# Side chain by side chain: a minibinder for a SnoaL-like protein

The target is a SnoaL-like protein from the Terrabacteria group, shown here as a sequence that may be just one of its domains. The site spans strands, loops and a helical stretch, mixing aromatic side chains with charges of both signs.

Target sequence: MKEPWVRRKYDETRLWMRMAYGDANRAWLRNELGDRIHPDWNNRTARPGRWEIARKHLRTLVKALVDRFGEVHVYLEFSTTERCDRRCQSATGDDCTCSCRGERHGGGTYWADWQLVGEETLVGPVGRVERHYVVRRGDLD

Starting binder, 71 residues: QSLAEVERLEAARRRHEERRLRIVRRRRAEAPGSPEAWERWEDEMNSLGQPFDRVLEEYDRLIRAARRRLQ

A model of the two together, with the target as the first chain:
């Protein structure tokens, strides 16, 4: 069995996520993230298929996946050129895409529990970097 | 009237959920022999369930609205 993964692309409006099949997975997502979410299973433009969920749920989703599966791989895209300013540094949300790569988000402690295990510069016309984190049950308070 | 409406919707939801479980149970065939086959099987199972789950979500929305009208 593969560990679940979460991907946040720089310019996509939703998170991408995959977890092991379960009959009640849609209900589980609504229970963990709230009755108002509309998780979408996409296997038309994605192979293999994936869940798509609003970006604002990143931290809650990762914690729920860790609690259920023990470990989750998280891939976050950041801009290499977007200026890191006070909005990012004082932010309480989890939608940081600026050149600080999350390091200054919310005063610098926002990602402290996530283990950075890799970083890759993405090929393309716009400067982007992808950071790969592993989050394990023992890493969260 | 409002109580009867809630009960009717809840019964319809239970029937639909049972139908989903029967169909999914029938498609839990042989265990995949490879990681690639497992991934495809998971994709098929997820896709099979989506139409049913969307209807169940709609019932949940209708039930919440009907219960709100009882207050």
């Amino acid at each position: 069995m593969k560990e679940p993964w979460v991907r946040r692309k720089y310019d996509e409006t939703r998170l991408w996520m995959r977890m092991a099949y379960g009959d009640a997975n849609r209900a589980w997502l609504r229970n963990e993230l709230g009755d108002r979410i509309h998780p979408d299973w996409n296997n038309r433009t994605a192979r293999p298929g994936r869940w798509e969920i609003a970006r604002k749920h990143l931290r809650t989703l990762v914690k729920a996946l860790v609690d259920r599966f023990g470990e989750v791989h998280v891939y976050l895209e950041f801009s290499t050129t977007e200026r890191c300013d006070r909005r990012c540094q004082s932010a309480t949300g989890d939608d940081c895409t600026c050149s600080c790569r999350g390091e200054r988000h919310g005063g610098g402690t926002y990602w402290a529990d996530w283990q950075l295990v890799g970083e890759e510069t993405l090929v393309g016309p716009v400067g982007r970097v992808e950071r790969h984190y592993v989050v394990r049950r023992g890493d969260l308070d | 009237q409002s109580l009867a409406e809630v009960e009717r919707l809840e019964a319809a939801r239970r029937r639909h959920e049972e139908r989903r479980l029967r169909i999914v149970r029938r498609r839990r065939a042989e265990a995949p022999g490879s990681p690639e086959a497992w991934e495809r099987w998971e994709d098929e199972m997820n896709s099979l369930g989506q139409p049913f789950d969307r209807v169940l979500e709609e019932y949940d929305r209708l039930i919440r609205a009907a219960r709100r009208r009882l207050q």

The binder's first helix approaches the target's loop residue Asp23. Its second runs past the target's Arg18, Tyr21, Trp41 and Asp40 to the helical Arg26 and Arg30.

All structures are computed, and each outcome is a structure predictor's judgment of the interface, not a measurement. Every mutant is built on and compared with the incumbent, the best design so far.

## 1. Asn46 to Trp, Gln50 to Phe

This pair is computed to be strongly unfavorable. Binder Asn46 lies against the target's Tyr21 and Trp41, and binder Gln50 against its Trp41 and Trp51. The mutant has no reliable pose, perhaps because the new rings cannot fit among those already there.

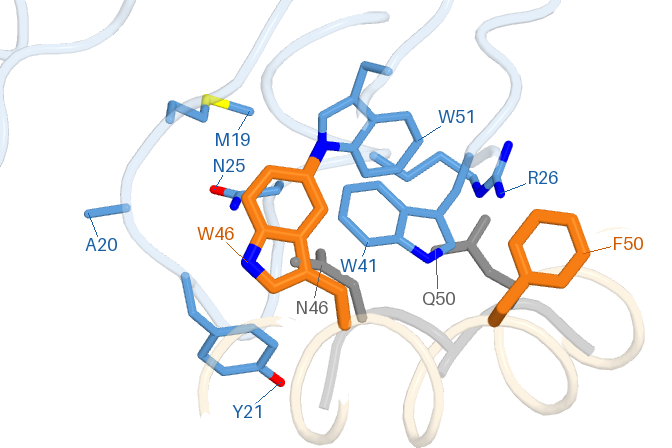
Asn46 to Trp and Gln50 to Phe near target Tyr21, Trp41 and Trp51, with old side chains gray, new ones orange and target residues blue. These views use one predicted model apiece and draw its polar contacts as dashes; only those that persist from model to model count as bonds in the text.

## 2. Asp43 to Glu, Ser47 to Ala

The result is computed to be highly unfavorable. Binder Asp43 forms a salt bridge with target Arg18 and a hydrogen bond to the target's Gly49 backbone, while binder Ser47 hydrogen-bonds to target Trp41 and Asn43. The mutant cannot be placed confidently. Glutamate keeps the charge but may overreach.

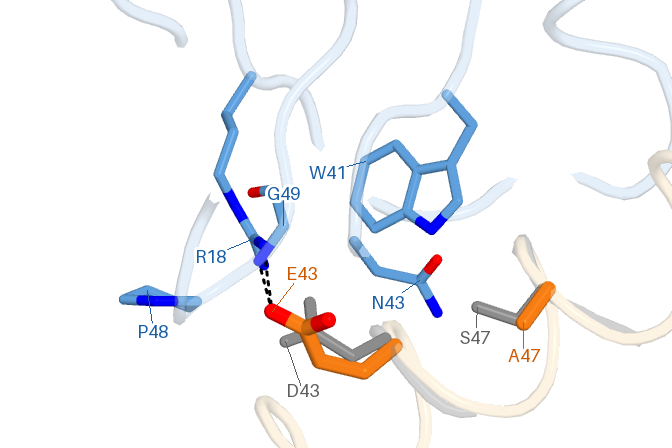
Asp43 to Glu and Ser47 to Ala beside target Arg18, Trp41 and Asn43.

## 3. Arg20 to Phe

This replacement is computed to be unfavorable. Binder Arg20 hydrogen-bonds to the backbone of target Asp23, which phenylalanine cannot do, and the ring only grazes target Tyr21 and Asp23. A new salt bridge from binder Asp53 to target Arg26 apparently does not compensate.

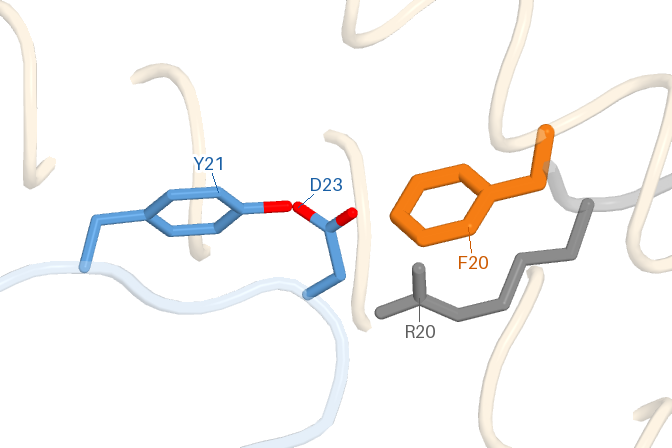
Arg20 to Phe near target Tyr21 and Asp23.

## 4. Arg28 to Glu, Gln50 to Asp

Together these are computed to be unfavorable, and the pose becomes uncertain. Binder Arg28 pairs with target Asp23, so glutamate would turn attraction into repulsion. Binder Asp50 would also put a charge beside the target's tryptophans. Either could be responsible.

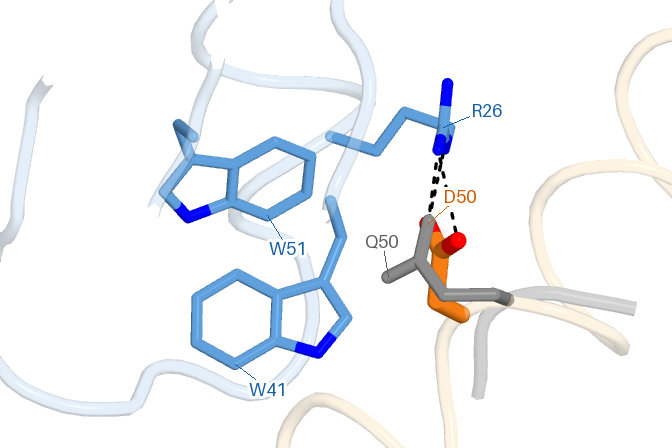
Gln50 to Asp near target Arg26, Trp41 and Trp51.

## 5. Arg28 to Lys, Asp53 to Tyr

The combination is computed to be about neutral. Binder Lys28 preserves the salt bridge to target Asp23. Tyr53 rests against target Arg26, as aspartate did, and adds a hydrogen bond to the Asp23 backbone. Binder Asp60 gains a salt bridge to target Arg30, while binder Arg54 loses one to target Asp40. The incumbent stays.

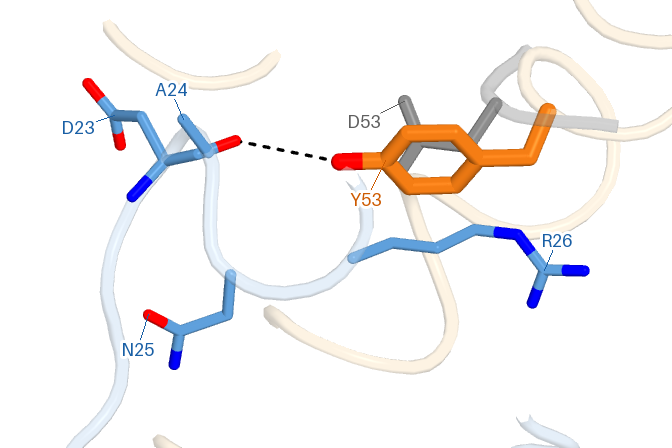
Asp53 to Tyr beside target Asp23 and Arg26.

## 6. Ile23 to Val

Shortening this side chain is computed to be favorable, and the mutant becomes the incumbent. Neither residue at binder position 23 contacts the target steadily, so the effect seems indirect. Binder Arg20 gains a salt bridge to target Asp23, and binder Asp43 now touches target Asn43, perhaps because the helices settle differently.

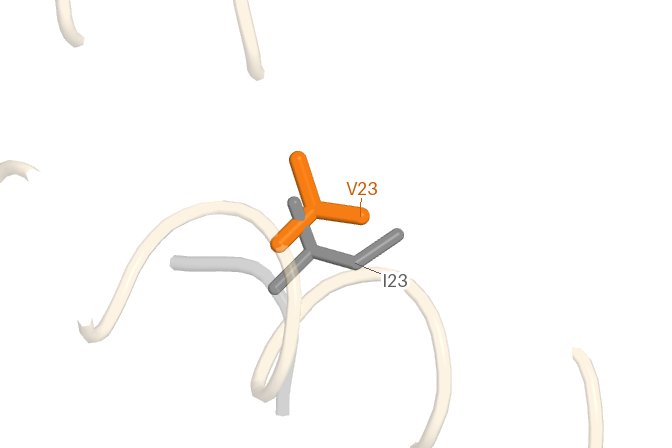
Ile23 to Val, with no target residue close enough to draw.

## 7. Ser47 to Ala, Arg54 to Lys

These replacements are computed to be roughly neutral and are not kept. Binder Ala47 gives up serine's hydrogen bonds to target Trp41 and Asn43. Binder Lys54 retains the salt bridge to target Asp40 and lies along target Arg26, where arginine brought like charges close. Either both changes matter little or they cancel.

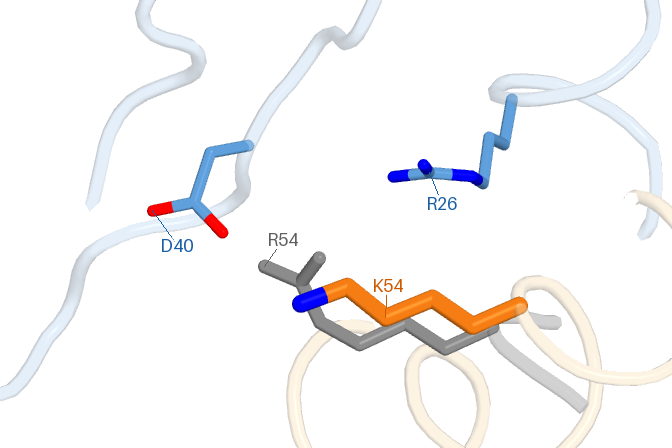
Arg54 to Lys between target Arg26 and Asp40.

## 8. Val24 to Gln, Ser47 to Leu

This mutant is computed to be unfavorable. Binder Val24 has no steady contact, whereas Gln24 hydrogen-bonds to target Tyr21 and touches Asp23. Leu47 trades serine's hydrogen bonds for packing against target Trp41 and Asn43. However, binder Arg20 loses its salt bridge to target Asp23, and binder Gln50 a hydrogen bond to target Arg26. The new contacts may displace better ones.

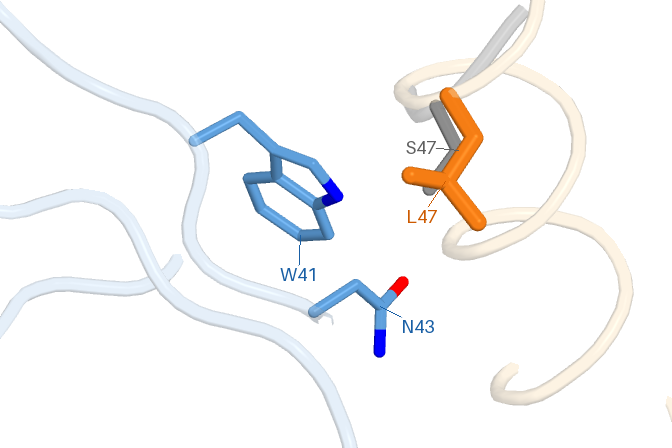
Ser47 to Leu against target Trp41 and Asn43.

## 9. Asp43 to Phe, Gln50 to Phe

The double replacement is computed to be strongly unfavorable, with no dependable pose. Phenylalanine can supply neither binder Asp43's salt bridge to target Arg18 nor binder Gln50's hydrogen bonds to target Arg26 and the Trp41 backbone. Both rings also add considerable bulk.

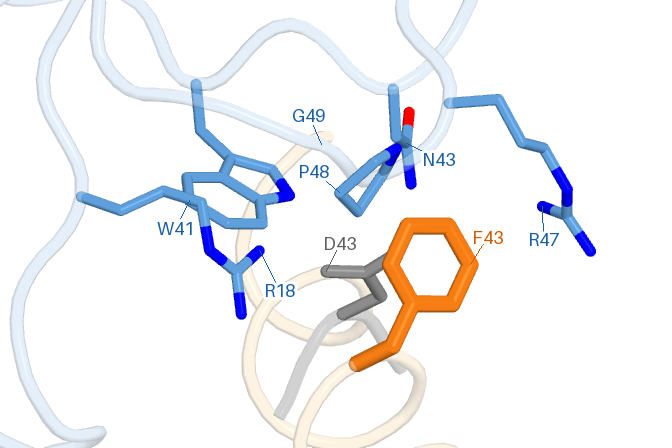
Asp43 to Phe among target Arg18, Trp41, Asn43 and Pro48.

## 10. Glu57 to Lys

Reversing this charge is computed to be unfavorable. Binder Glu57 forms salt bridges with target Arg26 and Arg30. Lysine, presumably repelled, goes to target His38 and Asp40 instead. Contacts shift across the interface: binder Arg25 replaces Arg20 in pairing with target Asp23, and binder Arg13 comes near the like-charged target Arg30.

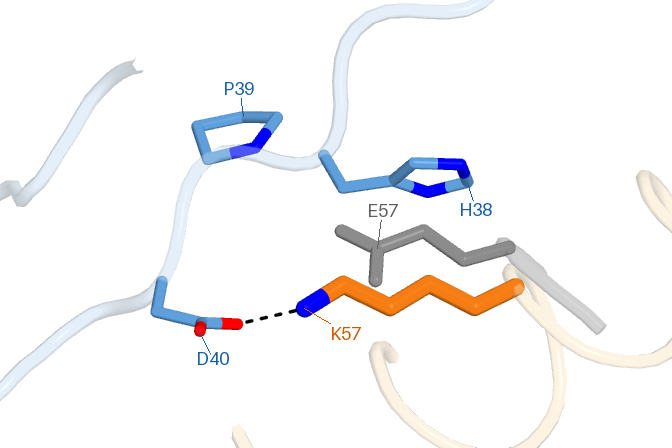
Glu57 to Lys near target His38 and Asp40, with the old binder laid onto the new pose.

## 11. Ser47 to Ala, Gly49 to Leu

This pairing is computed to be favorable, and both replacements carry forward. Binder Leu49 reaches target Tyr21, where glycine had no steady contact, while Ala47 only brushes target Trp41 and Asn43. Binder Val24 now touches target Asp23 and binder Gln50 hydrogen-bonds to target Asp40, though several polar contacts disappear, including binder Arg20's salt bridge. Covering tyrosine with a helix-friendly leucine plausibly helps, but that change is not tested alone.

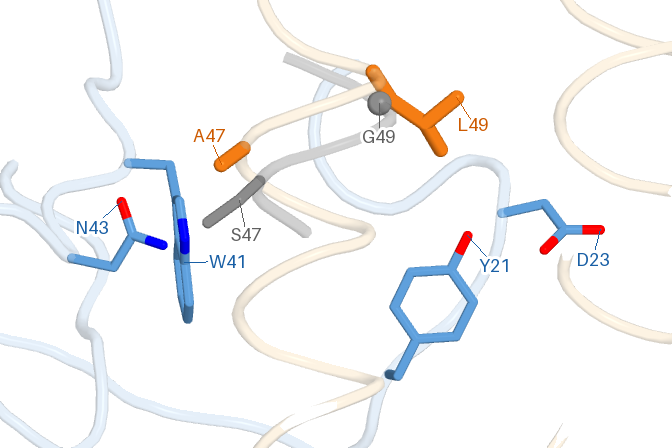
Ser47 to Ala and Gly49 to Leu near target Tyr21, Trp41 and Asn43.

## 12. Glu39 to Gly, Leu49 to Phe

The outcome is computed to be unfavorable. Glycine removes binder Glu39's packing against target Pro48 and may loosen the helix. Binder Phe49 touches target Asp23 as well as Tyr21, yet binder Trp41 loses contact with that tyrosine, and binder Glu42 loses its salt bridge to target Arg18.

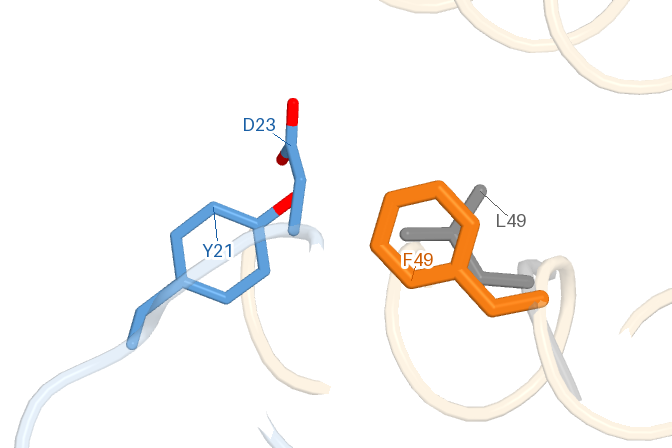
Leu49 to Phe beside target Tyr21 and Asp23.

## 13. Arg28 to Glu, Asp43 to Ala

These changes are computed to be very unfavorable, and no trustworthy pose emerges. They remove salt bridges on both helices, from binder Arg28 to target Asp23 and from binder Asp43 to target Arg18. Their separate costs are unknown.

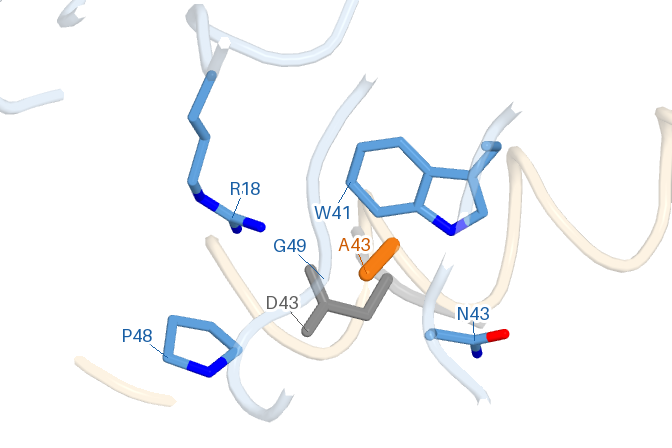
Asp43 to Ala near target Arg18 and Gly49, with the mutant laid onto the earlier design's pose.

## 14. Asp43 to Leu

Alone, this replacement is computed to be strongly unfavorable. Binder Leu43 still rests against target Trp41 and Pro48, but loses the salt bridge to Arg18 and the hydrogen bonds to Trp41, Asn43 and Gly49. Binder Asn46 also leaves target Tyr21. Since leucine is close to aspartate in size, the missing polar chemistry is the likely cause.

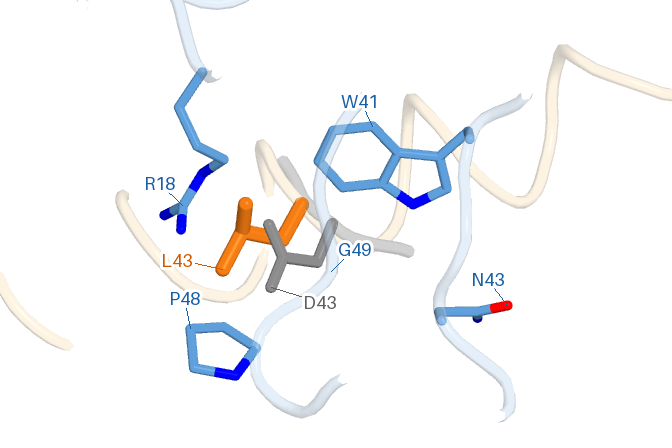
Asp43 to Leu among target Arg18, Trp41, Pro48 and Gly49.

## 15. Asp43 to Phe, Gln50 to Ile

Again the result is computed to be highly unfavorable, and the binder's placement is uncertain. Binder Gln50 hydrogen-bonds to target Arg26, Asp40 and the Trp41 backbone, a role isoleucine's side chain cannot fill. Losing binder Asp43 could explain the drop by itself, however.

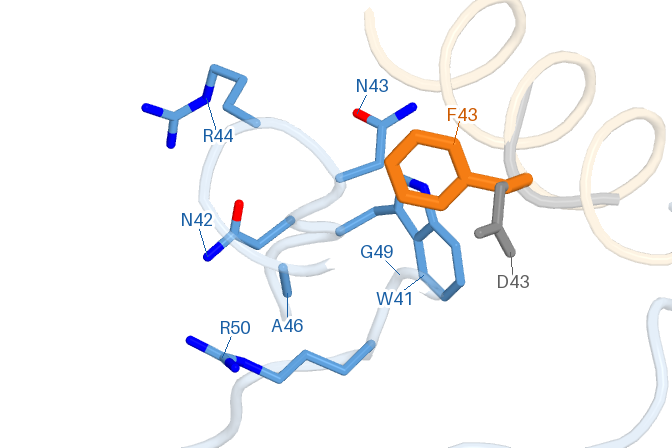
Asp43 to Phe near target Trp41, Asn43 and Gly49, with the mutant laid onto the earlier design's pose.

## 16. Glu39 to Lys, Ala47 to Ile

This combination is computed to be strongly unfavorable, leaving no convincing pose. Binder Glu39 sits against target Pro48, and lysine would bring positive charge toward target Arg18. Isoleucine may crowd target Trp41 and Asn43, which binder Ala47 scarcely reaches.

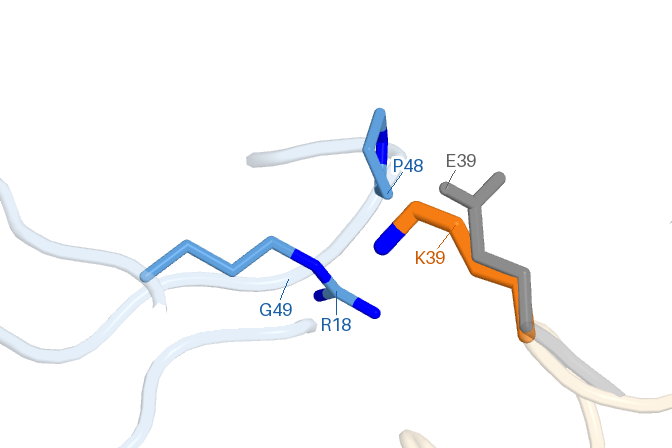
Glu39 to Lys near target Arg18 and Pro48, with the mutant laid onto the earlier design's pose.

## 17. Arg20 to Phe

On the present incumbent, this replacement is computed to be strongly unfavorable. The binder again exchanges a hydrogen bond to the target's Asp23 backbone for a glancing touch, and binder Arg64 now approaches the like-charged target Arg30. The contacts do not clearly explain why the penalty is larger than before.

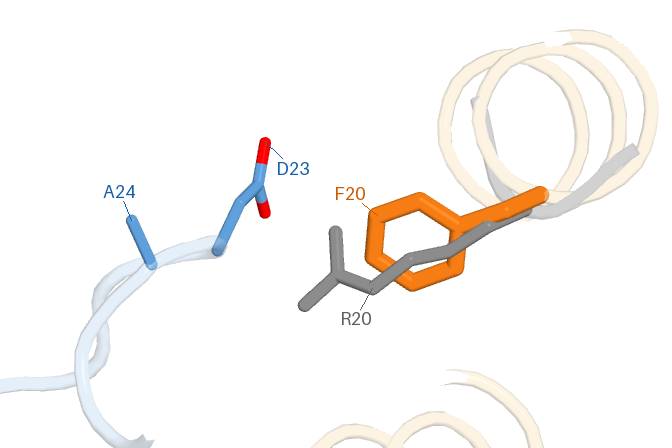
Arg20 to Phe near target Asp23 and Ala24.

## 18. Val24 to Ile, Arg54 to Lys

The pair is computed to be favorable, making this the new incumbent. Binder Ile24 keeps valine's contact with target Asp23, with a little more surface to offer. Binder Lys54 lies along target Arg26, perhaps easing repulsion, though the salt bridge to target Asp40 is gone. Neither can be credited separately.

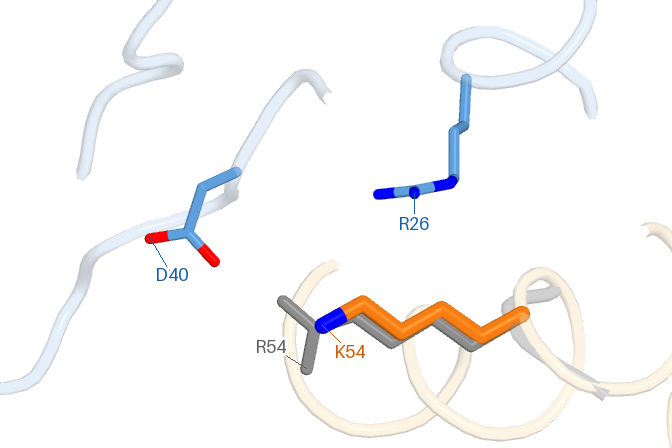
Arg54 to Lys near target Arg26 and Asp40.

## 19. Ile24 to His

Histidine here is computed to be unfavorable. It still touches target Asp23, as binder Leu49 now does too, but binder Arg28 loses its salt bridge to that aspartate and binder Trp41 leaves target Tyr21. The ring may disturb the fit around this loop.

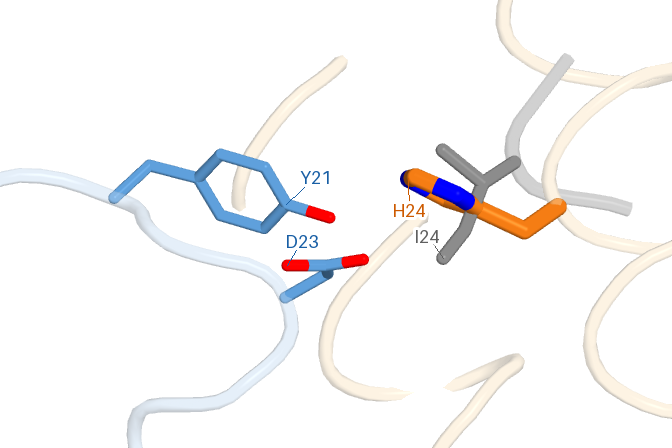
Ile24 to His beside target Tyr21 and Asp23.

## What this target wants from a binder

The best design is mutant 18, which carries Ile23 to Val, Val24 to Ile, Ser47 to Ala, Gly49 to Leu and Arg54 to Lys. It is computed to be far more favorable than the start, with a confidently predicted interface.

Final sequence: QSLAEVERLEAARRRHEERRLRVIRRRRAEAPGSPEAWERWEDEMNALLQPFDKVLEEYDRLIRAARRRLQ

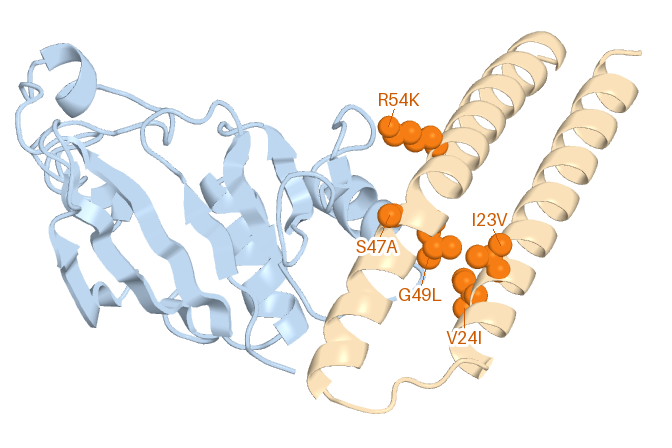
The final complex, with the target pale blue, the binder pale orange and side chains that differ from the start as orange spheres.

Above all, the predictions favor aspartate at binder position 43, pairing with target Arg18 and hydrogen-bonding to the Gly49 backbone. They also favor Glu57 facing target Arg26 and Arg30, and Arg20 and a positive residue at binder position 28 facing target Asp23. Binder Trp41, Glu42, Met45 and Asn46 cover target Tyr21, while binder Gln50 links target Arg26, Asp40 and Trp41. Every mutant altering Gln50 fares worse, though each carries a second change.

Around this core, the predictions favor modest aliphatic side chains at binder positions 23, 24 and 49, a small residue at 47, and tolerate lysine at 54. They disfavor reversing charges that face the target's arginines or Asp23, and trading hydrogen-bonding side chains for bulky hydrophobic ones, even beside the target's aromatic rings.